Student: What surface does this nanobody cover on its target, an endonuclease domain-containing protein from Maricaulis sp.?

The target sequence is: MSNSSVRLSDPSSARDSRPRRYQDARIALWKRICARQLGGYDFRPDAVIAGHTVDFACETAHLAIDIHSGDTAEAAVFDEARIADIEASGYLVLHIWQNDILHEPDKLMPMIARALTWRGSDPDADGRAPG

The starting nanobody is: QVKLEESGGGSVQAGGSLRLSCAASGHTFRIFAMGWFRQVPGKEREGVARIRTIGGSTWYADSVRDRFTISQDNAKNTVYLQMNSLKLEDTAIYYCTLMLGGRRARAADVLVWGQGTQVTVSS

The predicted pose of the binder on its target:
Amino acid sequence: MSNSSVRLSDPSSARDSRPRRYQDARIALWKRICARQLGGYDFRPDAVIAGHTVDFACETAHLAIDIHSGDTAEAAVFDEARIADIEASGYLVLHIWQNDILHEPDKLMPMIARALTWRGSDPDADGRAPG
Amino acid sequence: QVKLEESGGGSVQAGGSLRLSCAASGHTFRIFAMGWFRQVPGKEREGVARIRTIGGSTWYADSVRDRFTISQDNAKNTVYLQMNSLKLEDTAIYYCTLMLGGRRARAADVLVWGQGTQVTVSS
């Protein structure tokens, strides 16, 4: 329910300034994951985790989704420090290429669903960071 | 379903080089990362290297940094591990993996394990 009222195209967001294909992929993915339709999991668009905005997050599974284009701002999304901060909060970040969403969503959805059910065994607390 | 097939293992003298290959068959490997783990008999599997399918960012265990290089050919769904300056301590079974794309290679993140290929380094 609630997160579907949040606009996906917030112009003040760095992710919302991306090319048209990225925004189309965000809309297309949202249509398939909103309203608990993927395995009953609830996703929130533009979630903030450890001070970083991700495209979507499922709080109960501690799973975040970042959509990537082949064009420009891709390097900023793969900032290892940002990823480390999000993962230290117990989240796993899925990096999904926009064209997989746009062209092969039926094959993609089962893989996202598998990640949702798997996520509970993250050993980040095993004490091997930063090592 | 995703399947992983390793090749390139074998025996080599210390200081030598080997190149491992791993071909993935499956549809959506771009959502994940691929990597290599190794297992010395009697010890736990340890992450060696990981490459994110999208973006190509890499991670290496400290024990192999500057000696091993992970790379990918996305057109062939194949990942490579170039192992240079091999040491006796590198002797292990090496496993190709498909994993969730955390910042490093952790066994808990592995979705699919290859069958493994033996690498033996002799003096």
């Amino acid at each position: 329910m609630s997160n579907s009222s949040v606009r996906l195209s917030d112009p003040s967001s760095a992710r919302d300034s991306r090319p048209r294909r990225y925004q189309d992929a965000r809309i297309a993915l949202w249509k398939r994951i909103c309203a608990r339709q993927l395995g009953g999991y609830d996703f929130r668009p533009d979630a903030v985790i450890a001070g970083h905005t991700v495209d979507f997050a499922c709080e109960t599974a501690h799973l975040a989704i970042d959509i990537h284009s082949g064009d420009t701002a891709e390097a900023a999304v793969f900032d290892e420090a940002r990823i480390a901060d999000i993962e230290a909060s117990g989240y796993l970040v899925l990096h999904i290429w926009q064209n997989d969403i746009l062209h092969e969503p039926d094959k993609l959805m089962p893989m996202i669903a598998r990640a949702l059910t798997w996520r509970g065994s993250d050993p980040d607390a095993d004490g091997r960071a930063p090592g | 379903q995703v399947k992983l097939e390793e090749s390139g293992g074998g025996s080599v003298q210390a200081g030598g080089s080997l190149r491992l290959s791993c071909a993935a068959s499956g549809h959506t490997f771009r959502i994940f990362a691929m990597g290599w783990f190794r297992q010395v008999p009697g010890k736990e599997r340890e992450g060696v290297a990981r490459i994110r399918t999208i973006g190509g960012s890499t991670w290496y265990a400290d024990s192999v940094r500057d000696r091993f290089t992970i790379s990918q050919d996305n057109a062939k769904n194949t990942v490579y591990l170039q192992m240079n300056s091999l040491k006796l301590e590198d002797t292990a079974i090496y496993y190709c993996t498909l994993m969730l794309g955390g910042r490093r290679a952790r066994a808990a993140d592995v979705l699919v394990w290859g069958q493994g290929t033996q690498v033996t380094v002799s003096s």

Tutor: It covers a patch of strands and flanking helices, mixing hydrophobic and charged side chains. All structures and binding effects here come from prediction, not laboratory testing. Numbering is sequential along each chain, with no antibody scheme. Each round modifies the template, the best design so far, and is compared with it.

Student: What do R104G and R106G do together in CDR3?

Tutor: Predicted binding is reduced. The binder's R104 originally hydrogen-bonds to the backbone of target R128, while R106 rests against target D124. With glycines, no reliable pose emerges. Lost contacts or a floppier loop could be responsible, and the pair cannot be separated.

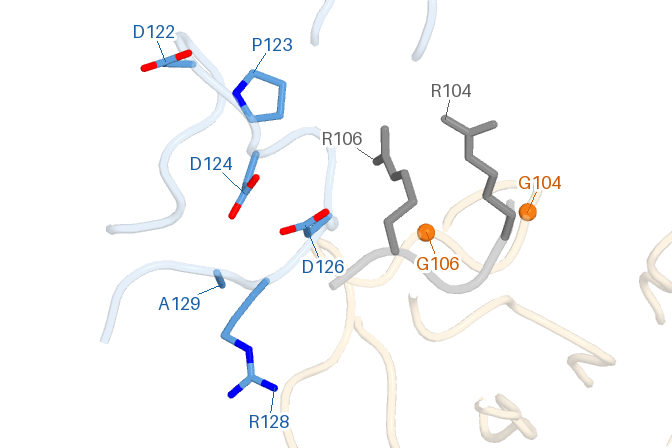
R104G and R106G near target D124, R128 and A129, with old side chains gray, new ones orange and target residues blue. Only one of the repeated predictions is pictured each time, with dashes for its possible hydrogen bonds; the text counts only contacts that most of the models share.

Student: And G101R, in the same loop?

Tutor: It is predicted to bind worse. The glycine only grazes target E87, V93 and H95, and the arginine variant has no dependable placement. There may be too little room for a long side chain.

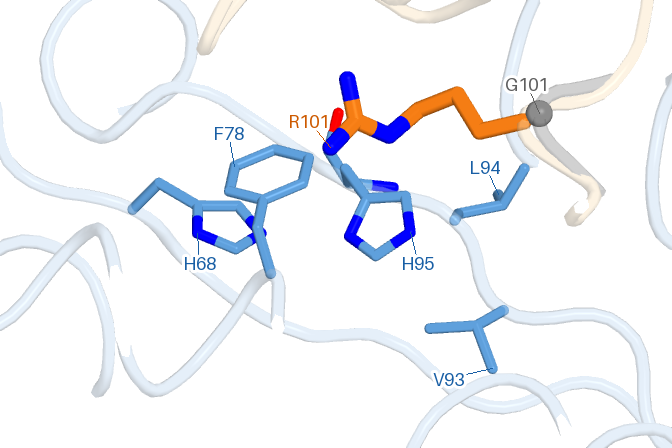
G101R overlaid on the template's pose, near target V93, L94 and H95.

Student: What about R106L alone?

Tutor: Predicted binding is essentially unchanged, so the template stays. Leucine meets target S121 instead of D124. The pose shifts, separating binder I31 from target L108, and binder R52 from target F78 and E80. The contacts don't explain why those losses are tolerated.

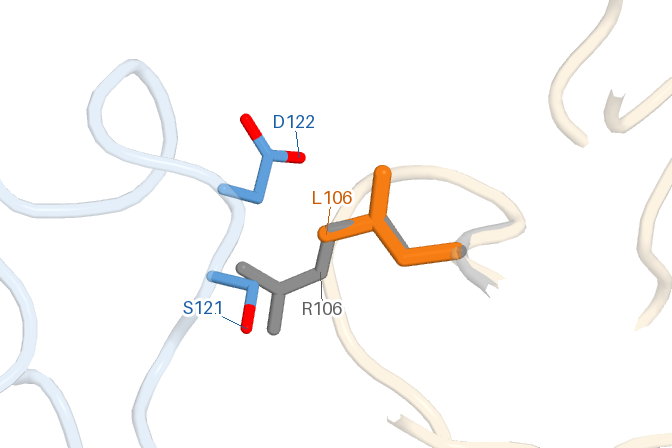
R106L in the new pose, beside target S121 and D122.

Student: How does G55F in CDR2 fare with L111D in CDR3?

Tutor: The modelled interface deteriorates sharply, leaving no trustworthy pose. In the template, G55 skims target F78, and L111 lies against target R114 with a backbone hydrogen bond. The ring may crowd CDR2, or aspartate may be a poor replacement for a nonpolar contact.

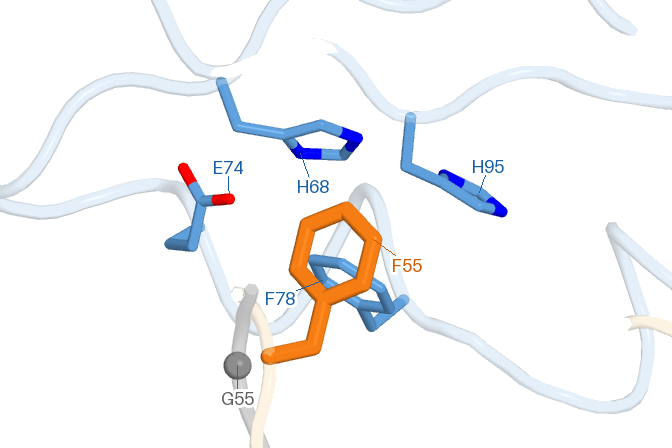
G55F overlaid on the template's pose, near target H68, E74, F78 and H95.

Student: What happens with I31N in CDR1?

Tutor: This is expected to be a much weaker binder. Isoleucine nestles against target I96 and L108, whereas the asparagine variant cannot be placed reliably. A polar amide probably finds little to hydrogen-bond with among those hydrocarbon side chains.

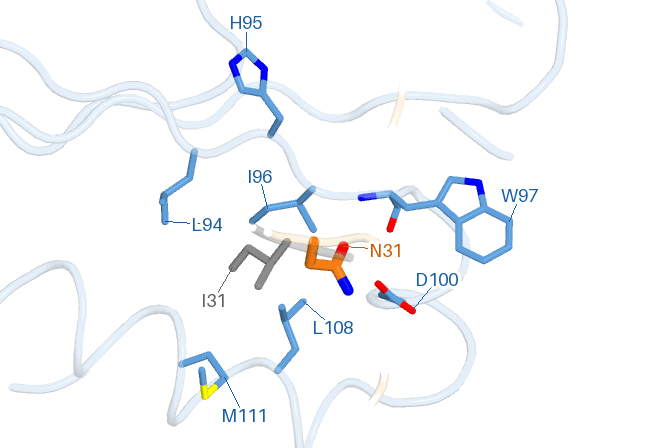
I31N overlaid on the template's pose, near target I96, L108 and M111.

Student: And F32R in CDR1, with S57L in CDR2?

Tutor: The pair is predicted to be very damaging. The binder's F32 sits against target L94 and M111, and S57 hydrogen-bonds to target E80. The variant's pose is uncertain. Putting charge on a hydrophobic patch and removing a hydroxyl could each contribute.

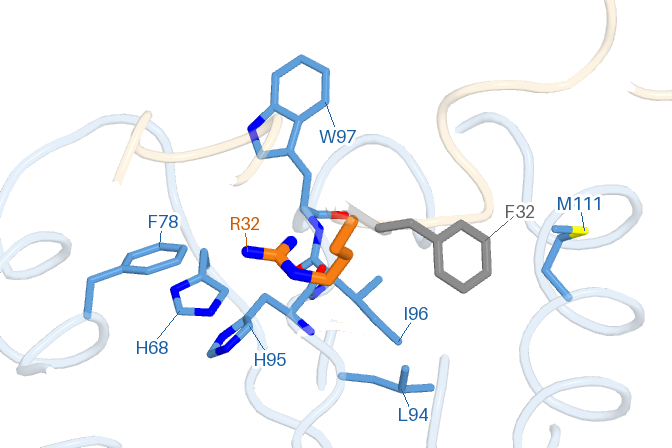
F32R overlaid on the template's pose, near target L94, I96 and M111.

Student: How does I31R compare with the template?

Tutor: It is predicted to bind far worse, without a settled pose. Arginine has a long nonpolar stem, but its charged tip is presumably costly to bury where isoleucine meets target I96 and L108.

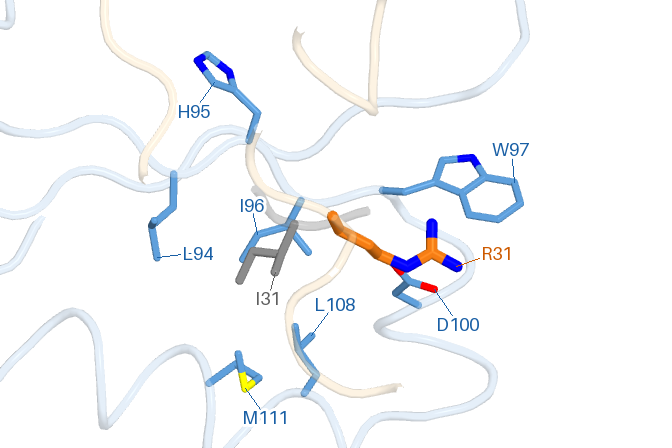
I31R overlaid on the template's pose, near target I96, D100 and L108.

Student: What does R52N do in CDR2?

Tutor: It reduces predicted binding. The arginine lies against target F78 and forms a salt bridge with E80. Asparagine, shorter and neutral, probably cannot do both jobs, and no convincing pose results.

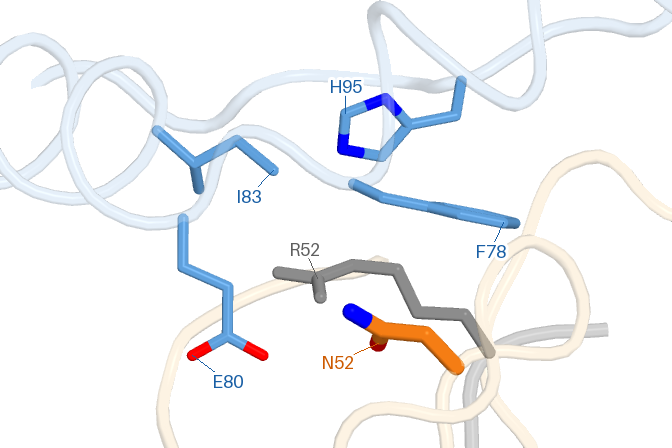
R52N near target F78, E80, I83 and H95.

Student: What about R103S with L111A, both in CDR3?

Tutor: Predicted binding is greatly improved, and this becomes the template. Serine gives up arginine's contact with target A84, but keeps the backbone hydrogen bond to E87 and adds another to that residue. Alanine meets target W118, where leucine engaged R114.

Elsewhere, binder R30 gains a salt bridge with target D100, and I31 reaches target M111. Binder I54 leaves target I96 and W97, and S57 loses its bond to target E80. Smaller side chains may let the nanobody settle differently, but neither substitution can be credited alone.

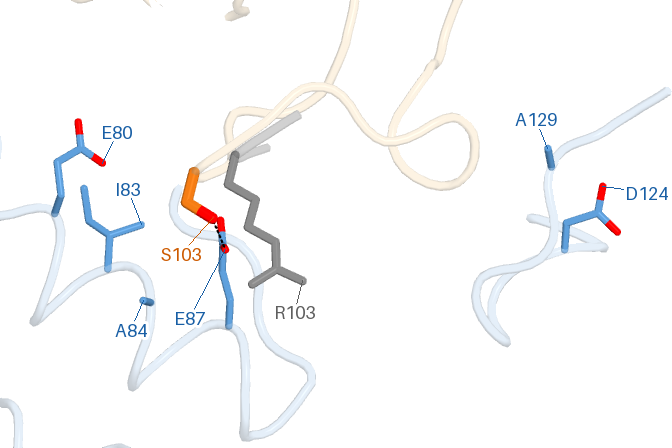
R103S near target I83, A84 and E87.

Student: And S57L by itself, on this template?

Tutor: The modelled interface deteriorates. Serine now only brushes target F78 and E80. Leucine presses against both, yet binder R30 loses its packing against target D100. A greasy group beside a carboxylate may be unfavorable despite the added contact.

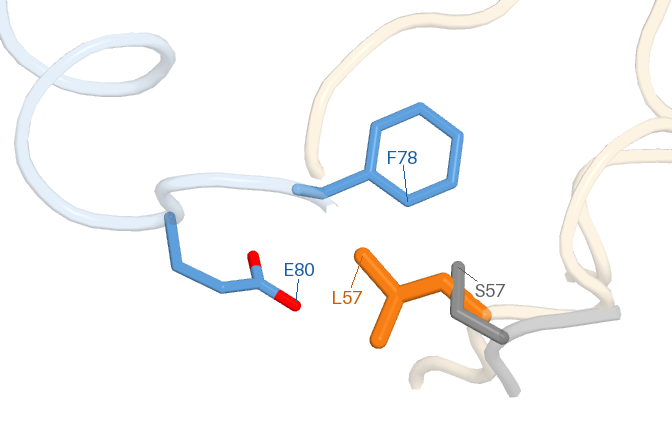
S57L beside target F78 and E80.

Student: What does I31F bring?

Tutor: Predicted binding is greatly reduced. Isoleucine in this template contacts target M111 and I112, but phenylalanine finds no steady partner. The pose shifts: binder R30 loses target D100, F32 loses target M111, and R106 approaches the like-charged target R119. With asparagine and arginine also faring poorly, this site seems to select for shape as well as hydrophobicity.

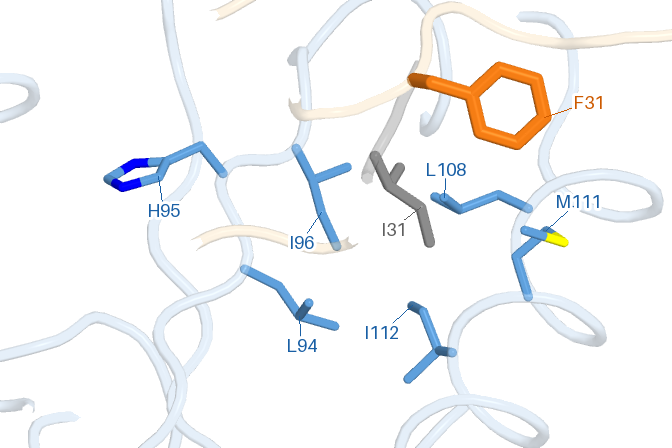
I31F near target I96, L108, M111 and I112.

Student: How about R52K?

Tutor: It is expected to be a far weaker binder, with no credible pose. Lysine keeps the positive charge but lacks the flat guanidinium group, which may be what lets arginine lie against target F78 while pairing with E80.

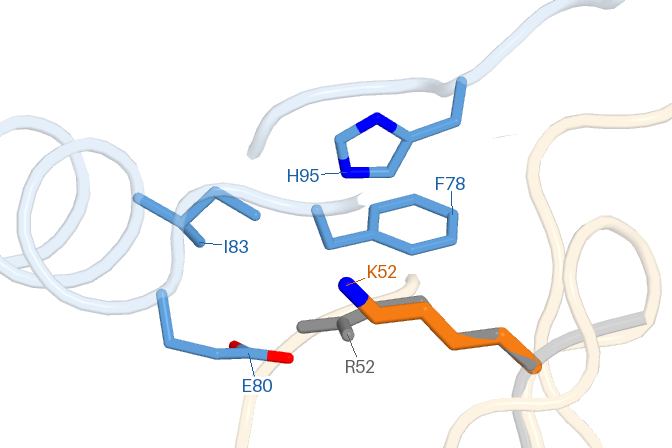
R52K overlaid on the template's pose, near target F78, E80 and H95.

Student: What is the effect of G102P in CDR3?

Tutor: It is predicted to be advantageous and is carried forward. Glycine lightly touches target E87; proline does the same and also grazes L92. Binder D109 gains a salt bridge with target R119. With so little new contact from proline itself, it may act by stiffening the loop in a useful shape.

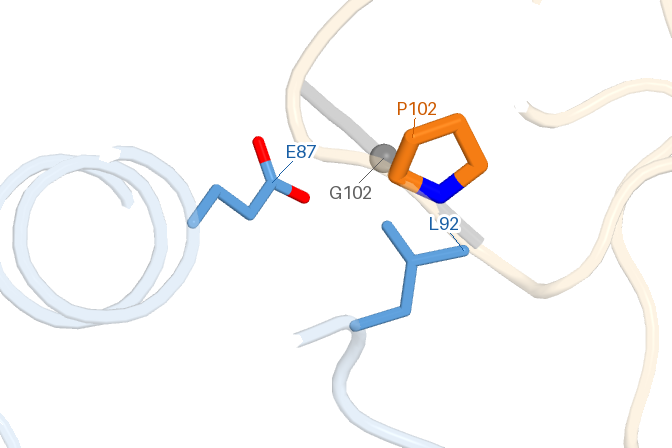
G102P beside target E87 and L92.

Student: And I54K in CDR2?

Tutor: Predicted binding is sharply reduced. Isoleucine fits among target H68, A73, A76, F78 and H95, while the lysine variant has no reliable pose. These rings and methyl groups probably offer little compensation for burying a charge.

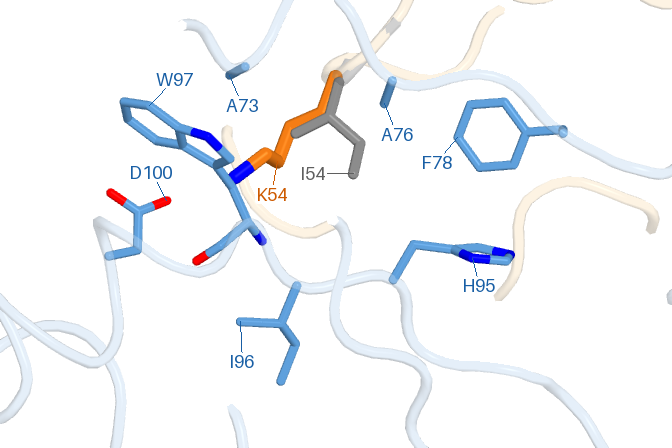
I54K overlaid on the template's pose, near target A73, A76, F78 and H95.

Student: What happens with R52S?

Tutor: It is predicted to bind much worse, and its placement is uncertain. Serine is likely too short to reach target F78 and E80. Alongside asparagine and lysine, it suggests that arginine's reach, charge and shape matter together.

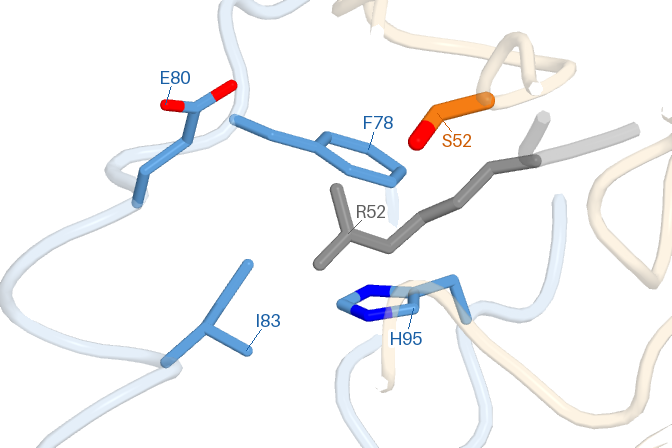
R52S near target F78, E80, I83 and H95.

Student: How does G101I fare?

Tutor: The modelled interface deteriorates severely, and no clear pose remains. Glycine sits just within reach of target E87, V93 and H95. Since both charged and hydrophobic replacements do poorly, the limit is probably space, or a backbone shape that suits glycine.

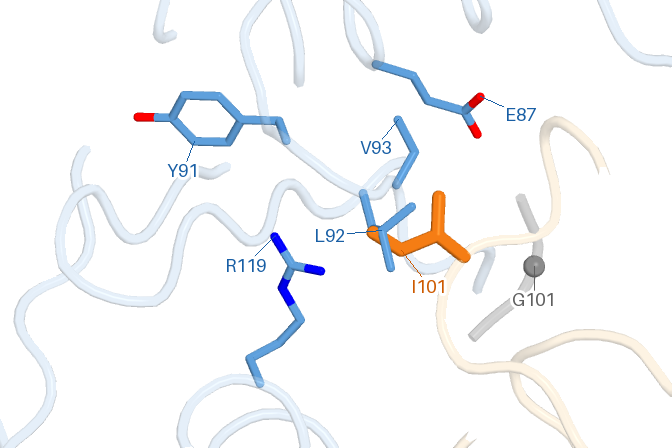
G101I overlaid on the template's pose, near target E87, L92 and V93.

Student: And F32D in CDR1?

Tutor: It is predicted to be highly damaging, with no dependable pose. Phenylalanine now rests against target M111 and W118. Aspartate removes the ring and would put charge on that nonpolar surface, a likely mismatch shared with the earlier arginine.

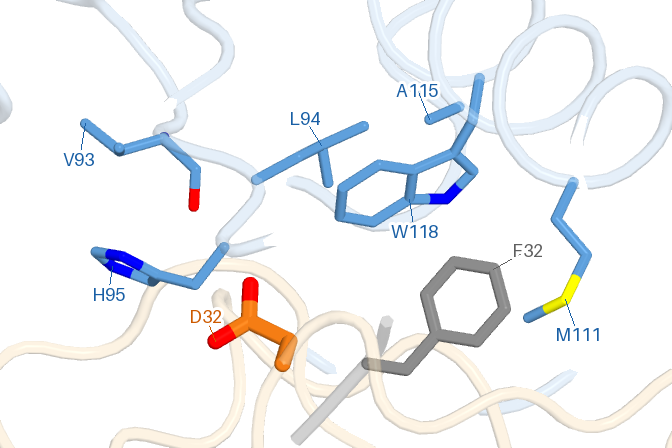
F32D near target L94, M111, A115 and W118.

Student: Which design is best overall?

Tutor: The one carrying G102P, R103S and L111A, which has a confidently modelled interface and is predicted to bind far better than the start.

Its sequence is: QVKLEESGGGSVQAGGSLRLSCAASGHTFRIFAMGWFRQVPGKEREGVARIRTIGGSTWYADSVRDRFTISQDNAKNTVYLQMNSLKLEDTAIYYCTLMLGPSRARAADVAVWGQGTQVTVSS

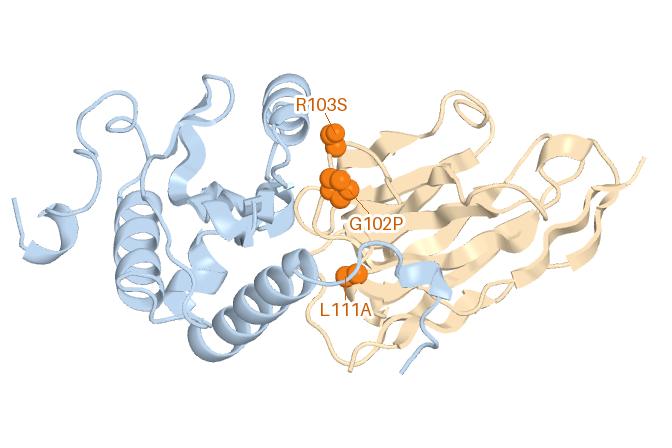
The final complex, with the target pale blue, the binder pale orange and side chains that differ from the start as orange spheres.

Student: So what does this target want from a binder?

Tutor: The predictions favor well-fitted hydrophobic side chains: binder I31 against target I96, L108 and M111, F32 against target M111 and W118, and I54 among target H68, F78 and H95. Binder L98, L100 and V112 also gather around target W118, though they are never varied.

Among polar contacts, they favor arginine at binder position 52, for target F78 and E80. Salt bridges from binder R30 to target D100 and from binder D109 to target R119 accompany the gains. In CDR3, they favor glycine at 101, proline at 102, and, as a pair, serine at 103 facing target E87 with alanine at 111 against target W118.

They argue against charge at binder positions 31, 32 and 54, an amide or aromatic ring at 31, bulk at 101, leucine at 57, and replacing R52, even with lysine.